Side-chain edits in a nanobody against a DUF2642 protein

The target was a DUF2642 domain-containing protein from Paenibacillaceae: MITDEQLNEYRLSGQKVRVVRDALPENDVRGIIVAWDETHVLVRRPNRNMVKLDRNYLIQSAKDPRPSFEE

The starting nanobody, numbered sequentially along its chain, was: QVQLQESGGGLVQAGGSLRLSCAVSGSLSSFFTMGWYRQAPGKQREFVASITRSGRTYYRDSVKGRFTISRDNAKNTVYLQMNSLKPEDTAVYYCNAYRVTGDGEEDVGSYWGQGTQVTVSS

Predicted starting complex, target first:
């Protein structure tokens, strides 16, 4: 699970993150971190719709390579 | 309906202190997080501090150690105690709340006050 320190760095910088939910890239969520608690993060998408996502998803800078899934 | 009203801004000399208040219509326990943002003229709004329902707090690095966010659930009020103020803290300060409005992933709301001016003279 991503740390509070990493989440706060993302919020402070305003950088776009990628939230990887499964092996299918079309199910990713991209946006900026605006808030979180112990179990969820809130991500604001470019069209300003916010989503509440499980904090256990992989959360990375959008500039980073997407992880590989075997298959 | 959620309404947020800030108060406590003003003019203060550098090194001084102010306490901002944010009165909230409705129960604070219904919110995901409460927080403070600020916006100086010609700049983008920036995060200052937040507090979760469990009471965990987070700060922008430049205010850490000088500002303290807190809440009083009985009064439905969130506070920002600002100590050791600097001219670069001059901004309009906005209270913010995020709320979960249902079980769906997009069932989240964002609420903002109208802002209170803080001016720190050198």
């Amino acid at each position: 699970m991503i740390t509070d320190e990493q989440l706060n760095e993302y919020r402070l910088s305003g950088q776009k993150v990628r939230v990887v939910r499964d092996a299918l890239p079309e199910n990713d969520v991209r946006g900026i971190i605006v808030a979180w608690d112990e179990t969820h993060v809130l991500v604001r998408r470019p069209n300003r719709n916010m989503v509440k996502l499980d904090r256990n998803y992989l959360i990375q800078s959008a500039k980073d390579p997407r992880p590989s899934f075997e298959e | 309906q959620v309404q947020l009203q800030e108060s406590g801004g003003g003019l203060v000399q550098a090194g001084g202190s102010l306490r901002l208040s944010c009165a909230v219509s409705g129960s604070l326990s219904s919110f995901f997080t409460m927080g403070w943002y600020r916006q100086a003229p010609g700049k983008q709004r920036e995060f200052v501090a937040s507090i979760t329902r469990s009471g965990r707090t987070y700060y922008r690095d430049s205010v850490k150690g000088r500002f303290t966010i807190s809440r009083d659930n009985a009064k439905n009020t969130v506070y920002l105690q600002m100590n050791s103020l600097k001219p670069e803290d001059t901004a309009v300060y906005y209270c913010n709340a995020y709320r979960v409005t249902g079980d769906g992933e997009e069932d989240v709301g964002s609420y903002w006050g109208q802002g209170t001016q803080v001016t720190v003279s050198s």

All structures and outcomes described here were computed predictions, not experimental measurements.

In the first trial, R56→K was predicted to bind about as well as the starting design, which remained the baseline. At this CDR2 position, both arginine and lysine formed a salt bridge with target D4, suggesting that either positive side chain could serve.

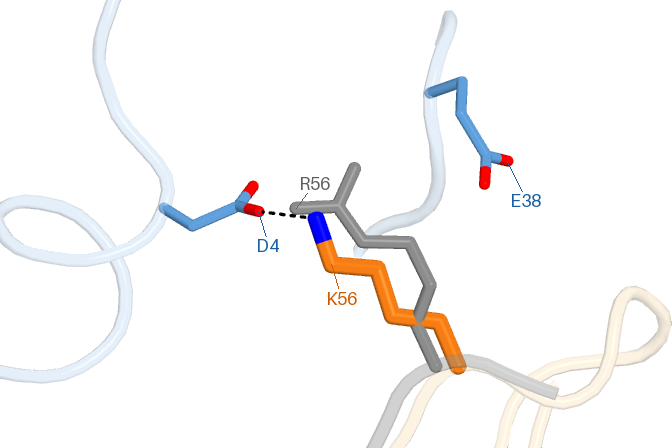
R56→K beside target D4 and E38, with the old side chain gray, the new one orange and target residues blue. Throughout, dashed lines are the polar contacts of just the one model drawn; the discussion ignores those that don't recur across predictions.

Owing to Y58→F + G104→D, the modelled complex strengthened, and both edits entered the baseline. In CDR2, F58 lost tyrosine's hydrogen bond to target D4 but still lay against target D4 and W36. In CDR3, D104 grazed target K52, where glycine had made no steady contact. Binder V100 also gained contact with that lysine, while binder E106 lost contact with target V51. An acid near the lysine may have helped, but the two edits were not separated.

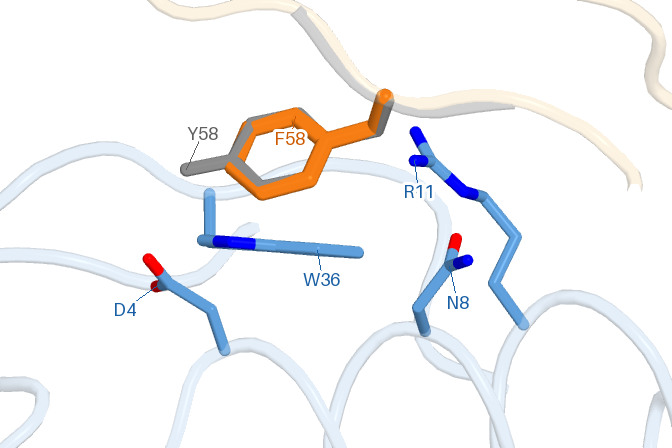
Y58→F with target D4, N8, R11 and W36.

With F58→Y + Y98→F, predicted binding went down, and the baseline stood. Binder Y58 recovered its hydrogen bond to target D4, while F98 in CDR3 kept tyrosine's contacts with target V34, A35, L42 and M50. These contacts did not explain the decline.

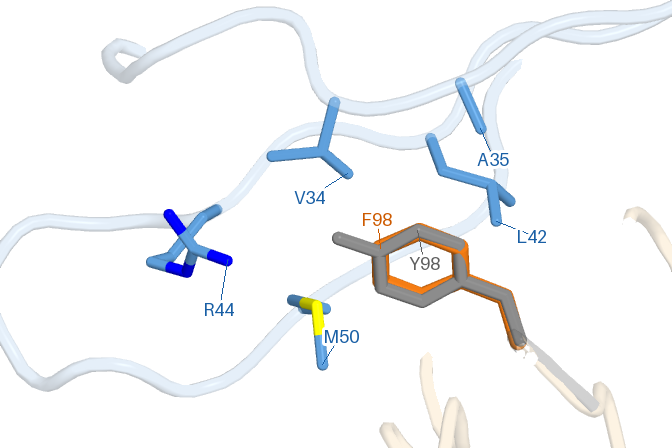
Y98→F with target V34, A35, L42, R44 and M50.

The computation for R99→S + S110→E gave tighter binding, and this CDR3 pair was carried forward. Neither residue at position 99 touched the target steadily. Binder S110 had only brushed target M50, whereas E110 rested against it and formed a salt bridge with target R44. Glutamate's reach and charge offered a plausible explanation, although removing the arginine may also have contributed.

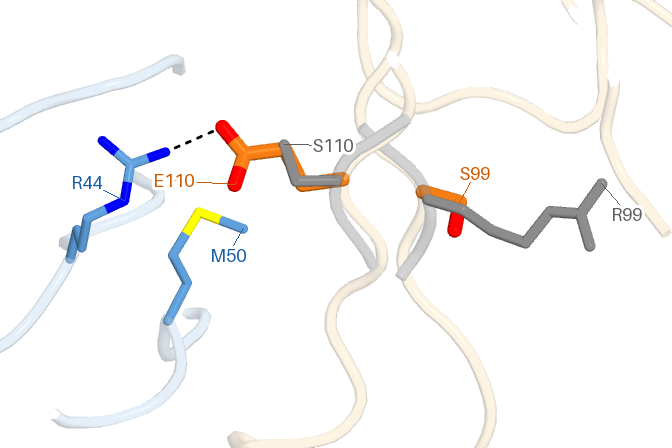
R99→S + S110→E with target R44 and M50.

According to the model, M34→L + G109→A likely enhanced binding, and the pair joined the baseline. Binder position 34, in CDR1, had no steady target contact before or after, and position 109, in CDR3, only skimmed target M50 either way. Binder R53 even lost its salt bridge to target D37, so the contacts left the gain unexplained.

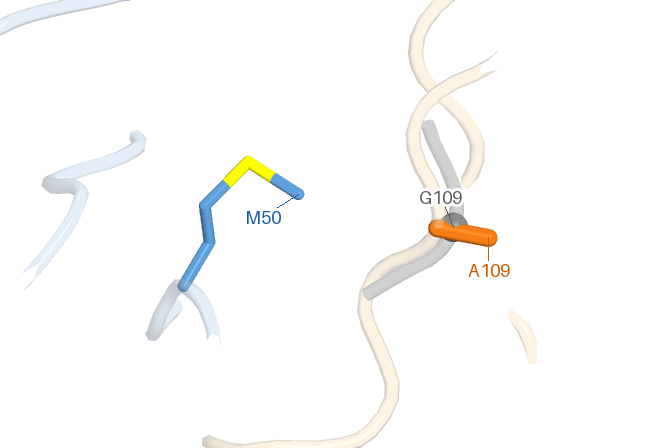
G109→A beside target M50.

The Y98→W variant was predicted to bind far worse than the baseline and was discarded. Tryptophan met the same hydrophobic patch as tyrosine, formed by target V34, A35, L42 and M50. The larger ring may have fitted poorly, though the unchanged partners gave no direct evidence of that.

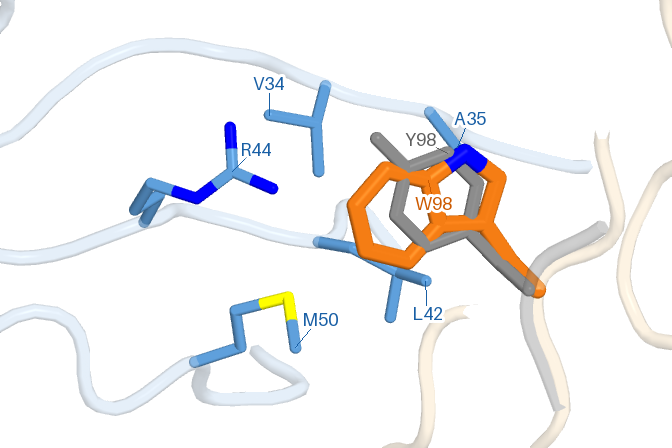
Y98→W with target V34, A35, L42, R44 and M50.

Against the baseline, Y98→D + E106→D was computed to be far worse and was not kept. Binder Y98 had covered the hydrophobic patch, and E106, also in CDR3, had formed a salt bridge with target R45. The variant could not be placed reliably, leaving its contacts unknown. Burying a charge against nonpolar side chains is generally costly, and the shorter acid at 106 might also have fallen short of its partner.

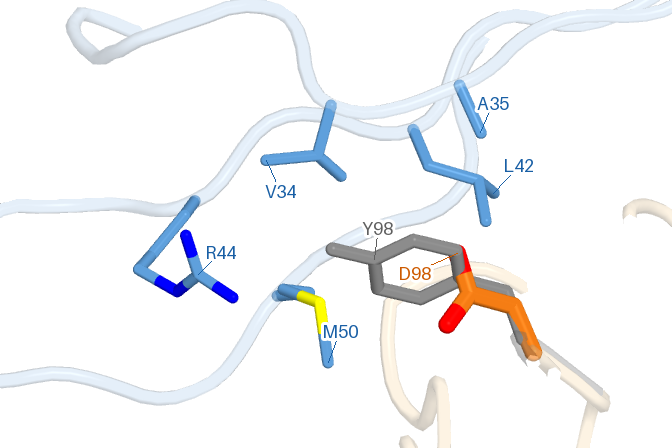
Y98→D, laid onto the earlier design's pose, with target V34, A35, L42 and M50.

Owing to E105→D + V108→Y, both in CDR3, the predicted complex weakened greatly, and the baseline was retained. Binder E105 had made a salt bridge with target R21 and a backbone-to-backbone hydrogen bond with target K52; D105 lost both and lay against target V51. Binder V108 had nestled among target L42, M50, V51 and K52, whereas Y108 left V51 and added a hydrogen bond to K52. Binder V100 also lost contact with that lysine. The shorter acid, the bulkier ring or both could have displaced the loop.

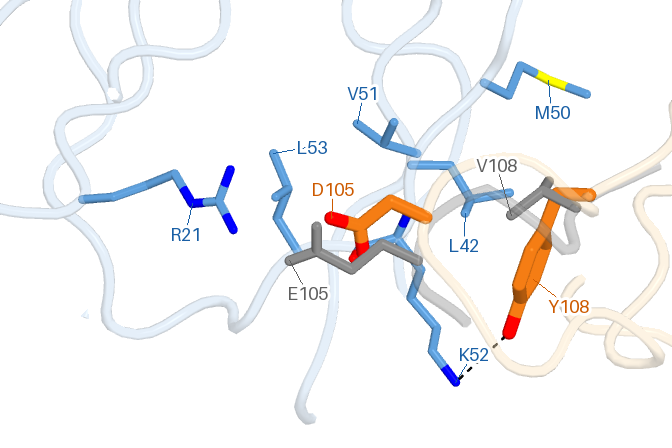
E105→D + V108→Y with target R21, L42, M50, V51 and K52.

With F58→Y + V108→T, expected binding fell sharply, and neither edit was adopted. Binder Y58 regained its hydrogen bond to target D4. Binder T108 touched target M50 and hydrogen-bonded to its backbone, but lost valine's contacts with target L42, V51 and K52. The salt bridge from binder E106 to target R45 also disappeared. Since threonine resembles valine in shape, its polarity may have been the difficulty, although this edit was not tested alone.

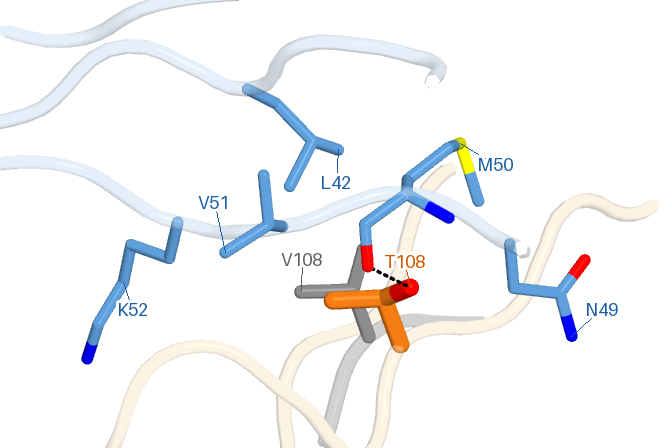
V108→T with target L42, N49, M50, V51 and K52.

Tighter binding was computed for T52→D, which became part of the baseline. In CDR2, threonine had lightly touched target W36, whereas aspartate sat near target E38. Like charges ordinarily repel, so this contact did not account for the improvement, even though it came from a single edit.

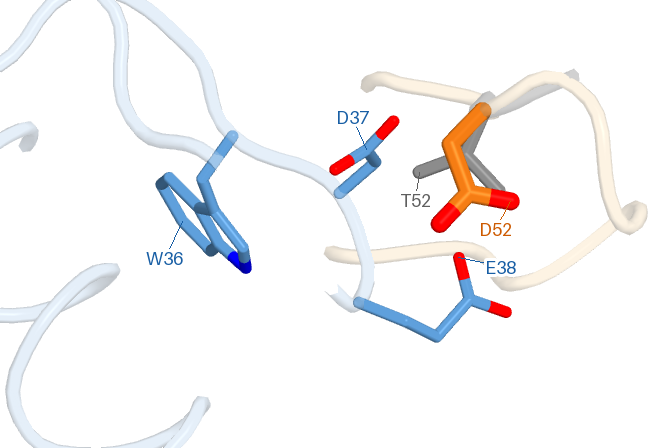
T52→D with target W36, D37 and E38.

By the model's account, R53→S + Y98→D likely diminished binding greatly, and the pair was dropped. In the baseline, R53 of CDR2 again formed a salt bridge with target D37, and binder Y98 added a hydrogen bond with target R44 to its hydrophobic contacts. No dependable arrangement emerged for the variant. Aspartate at 98 had now accompanied two large losses, which implicated it without isolating it.

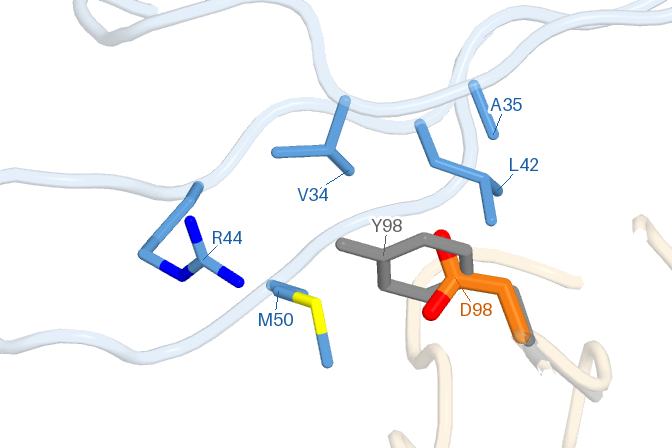
Y98→D, superimposed on the earlier design's pose, with target V34, A35, L42, R44 and M50.

The F58→Y + V108→L variant probably bound far worse, as modelled, and the baseline stayed. Both residues kept their packing partners, and this time binder Y58 made no hydrogen bond to target D4. Elsewhere, binder S54 lost its hydrogen bond to target E38, binder D52 no longer sat near that glutamate, and binder E106 lost its salt bridge to target R45. Slightly larger side chains may have shifted the binder enough to disturb these other sites.

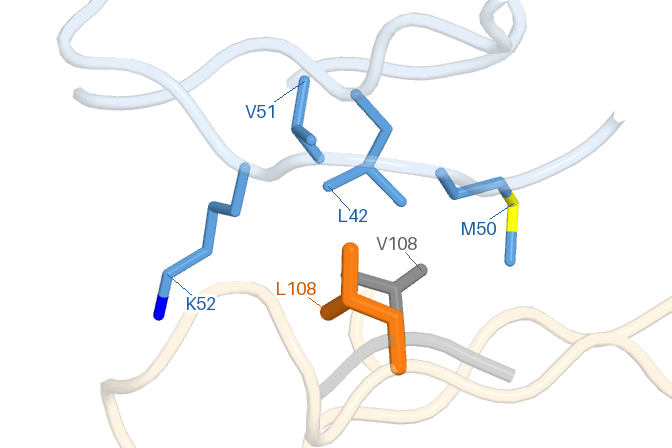
V108→L with target L42, M50, V51 and K52.

Compared with the baseline, A109→M was predicted to be roughly equivalent and was not retained. Like alanine, methionine only grazed target M50, although binder V100 gained contact with target L42. The longer side chain apparently found little additional surface to cover.

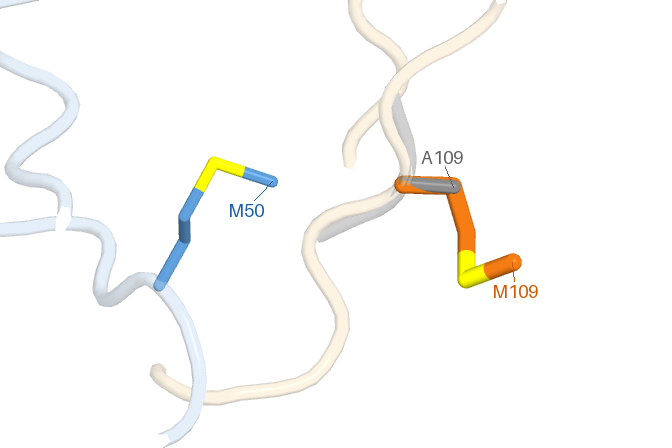
A109→M beside target M50.

Owing to S54→T + Y98→M, the computed complex weakened, leaving the baseline unchanged. In CDR2, T54 lost serine's hydrogen bond to target E38, and binder R56 lost both its packing and its salt bridge with that residue. Binder M98 still reached target V34 and L42, but gave up A35, M50 and the hydrogen bond to R44. A flexible chain seemed an incomplete substitute for the ring, though either edit could have caused the decline.

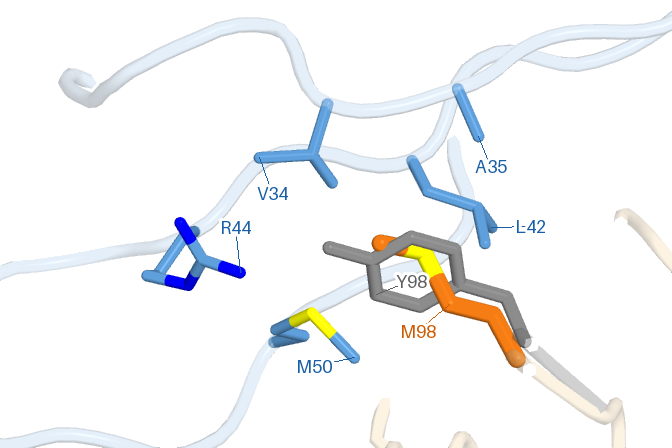
Y98→M with target V34, A35, L42, R44 and M50.

With S50→W + E110→K, predicted binding dropped steeply, and the pair was set aside. Binder S50, in CDR2, had hydrogen-bonded to target R11, while binder E110 had paired with target R44 and rested on target M50. The variant's position on the target was uncertain. Tryptophan may have crowded a site suited to serine, and lysine would have brought a positive charge toward the target arginine at 44.

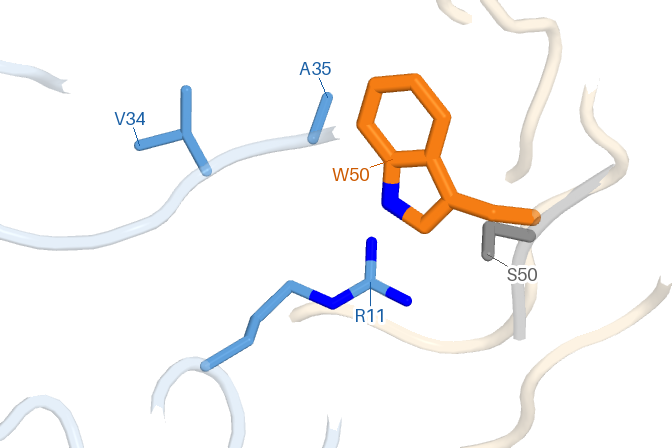
S50→W, laid onto the earlier design's pose, with target R11, V34 and A35.

The computation for F32→L + Y98→G gave much weaker binding, and neither edit was kept. Binder F32, in CDR1, had lain against target A35, W36, D37, H40 and L42, adjoining the patch under binder Y98. The model found no trustworthy placement for the variant. Removing both rings presumably stripped away much of the interface's nonpolar packing.

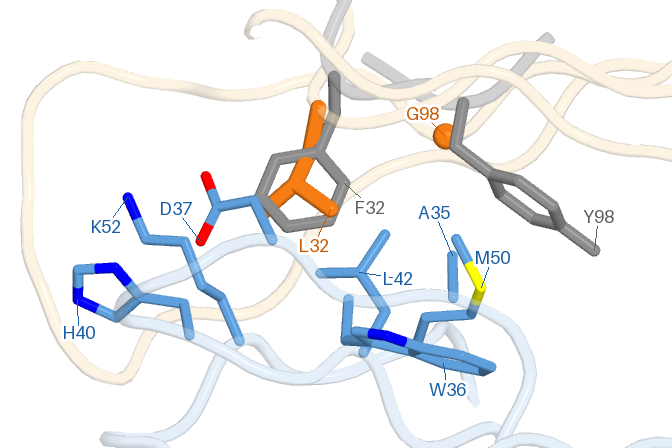
F32→L + Y98→G with target A35, W36, D37, H40, L42 and M50.

The best design overall was the baseline reached in the tenth trial, carrying M34→L + T52→D + Y58→F + R99→S + G104→D + G109→A + S110→E. It was predicted to bind far better than the starting nanobody, through a confidently modelled interface.

Its sequence was: QVQLQESGGGLVQAGGSLRLSCAVSGSLSSFFTLGWYRQAPGKQREFVASIDRSGRTFYRDSVKGRFTISRDNAKNTVYLQMNSLKPEDTAVYYCNAYSVTGDDEEDVAEYWGQGTQVTVSS

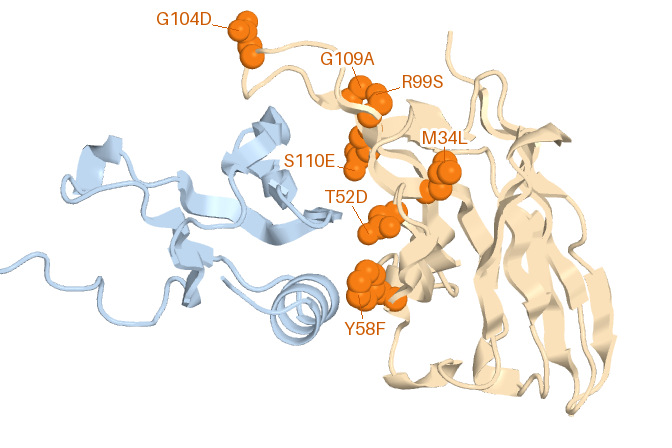
The final complex, with the target pale blue, the binder pale orange and side chains that differ from the start as orange spheres.

Taken together, the predictions favored a binder that covered the target's strands with closely fitted, largely nonpolar side chains: phenylalanine at 32, tyrosine at 98 and valine at 108. Along the target's helix, binder F47 and R60 provided packing, S50 and Y59 provided hydrogen bonds, and F58 lay between target D4 and W36. Complementary charges surrounded this packing. Binder glutamates 105, 106 and 110 reached target R21, R45 and R44, respectively; binder R53 met target D37; binder S54 hydrogen-bonded to target E38; and either arginine or lysine at binder position 56 paired with target D4.

The predictions most directly disfavored tryptophan at binder position 98. Paired edits also argued, less conclusively, against other replacements of binder Y98, larger or polar residues at 108, restored tyrosine at 58, leucine at 32, bulk at 50, shorter acids at 105 and 106, and a positive charge at 110.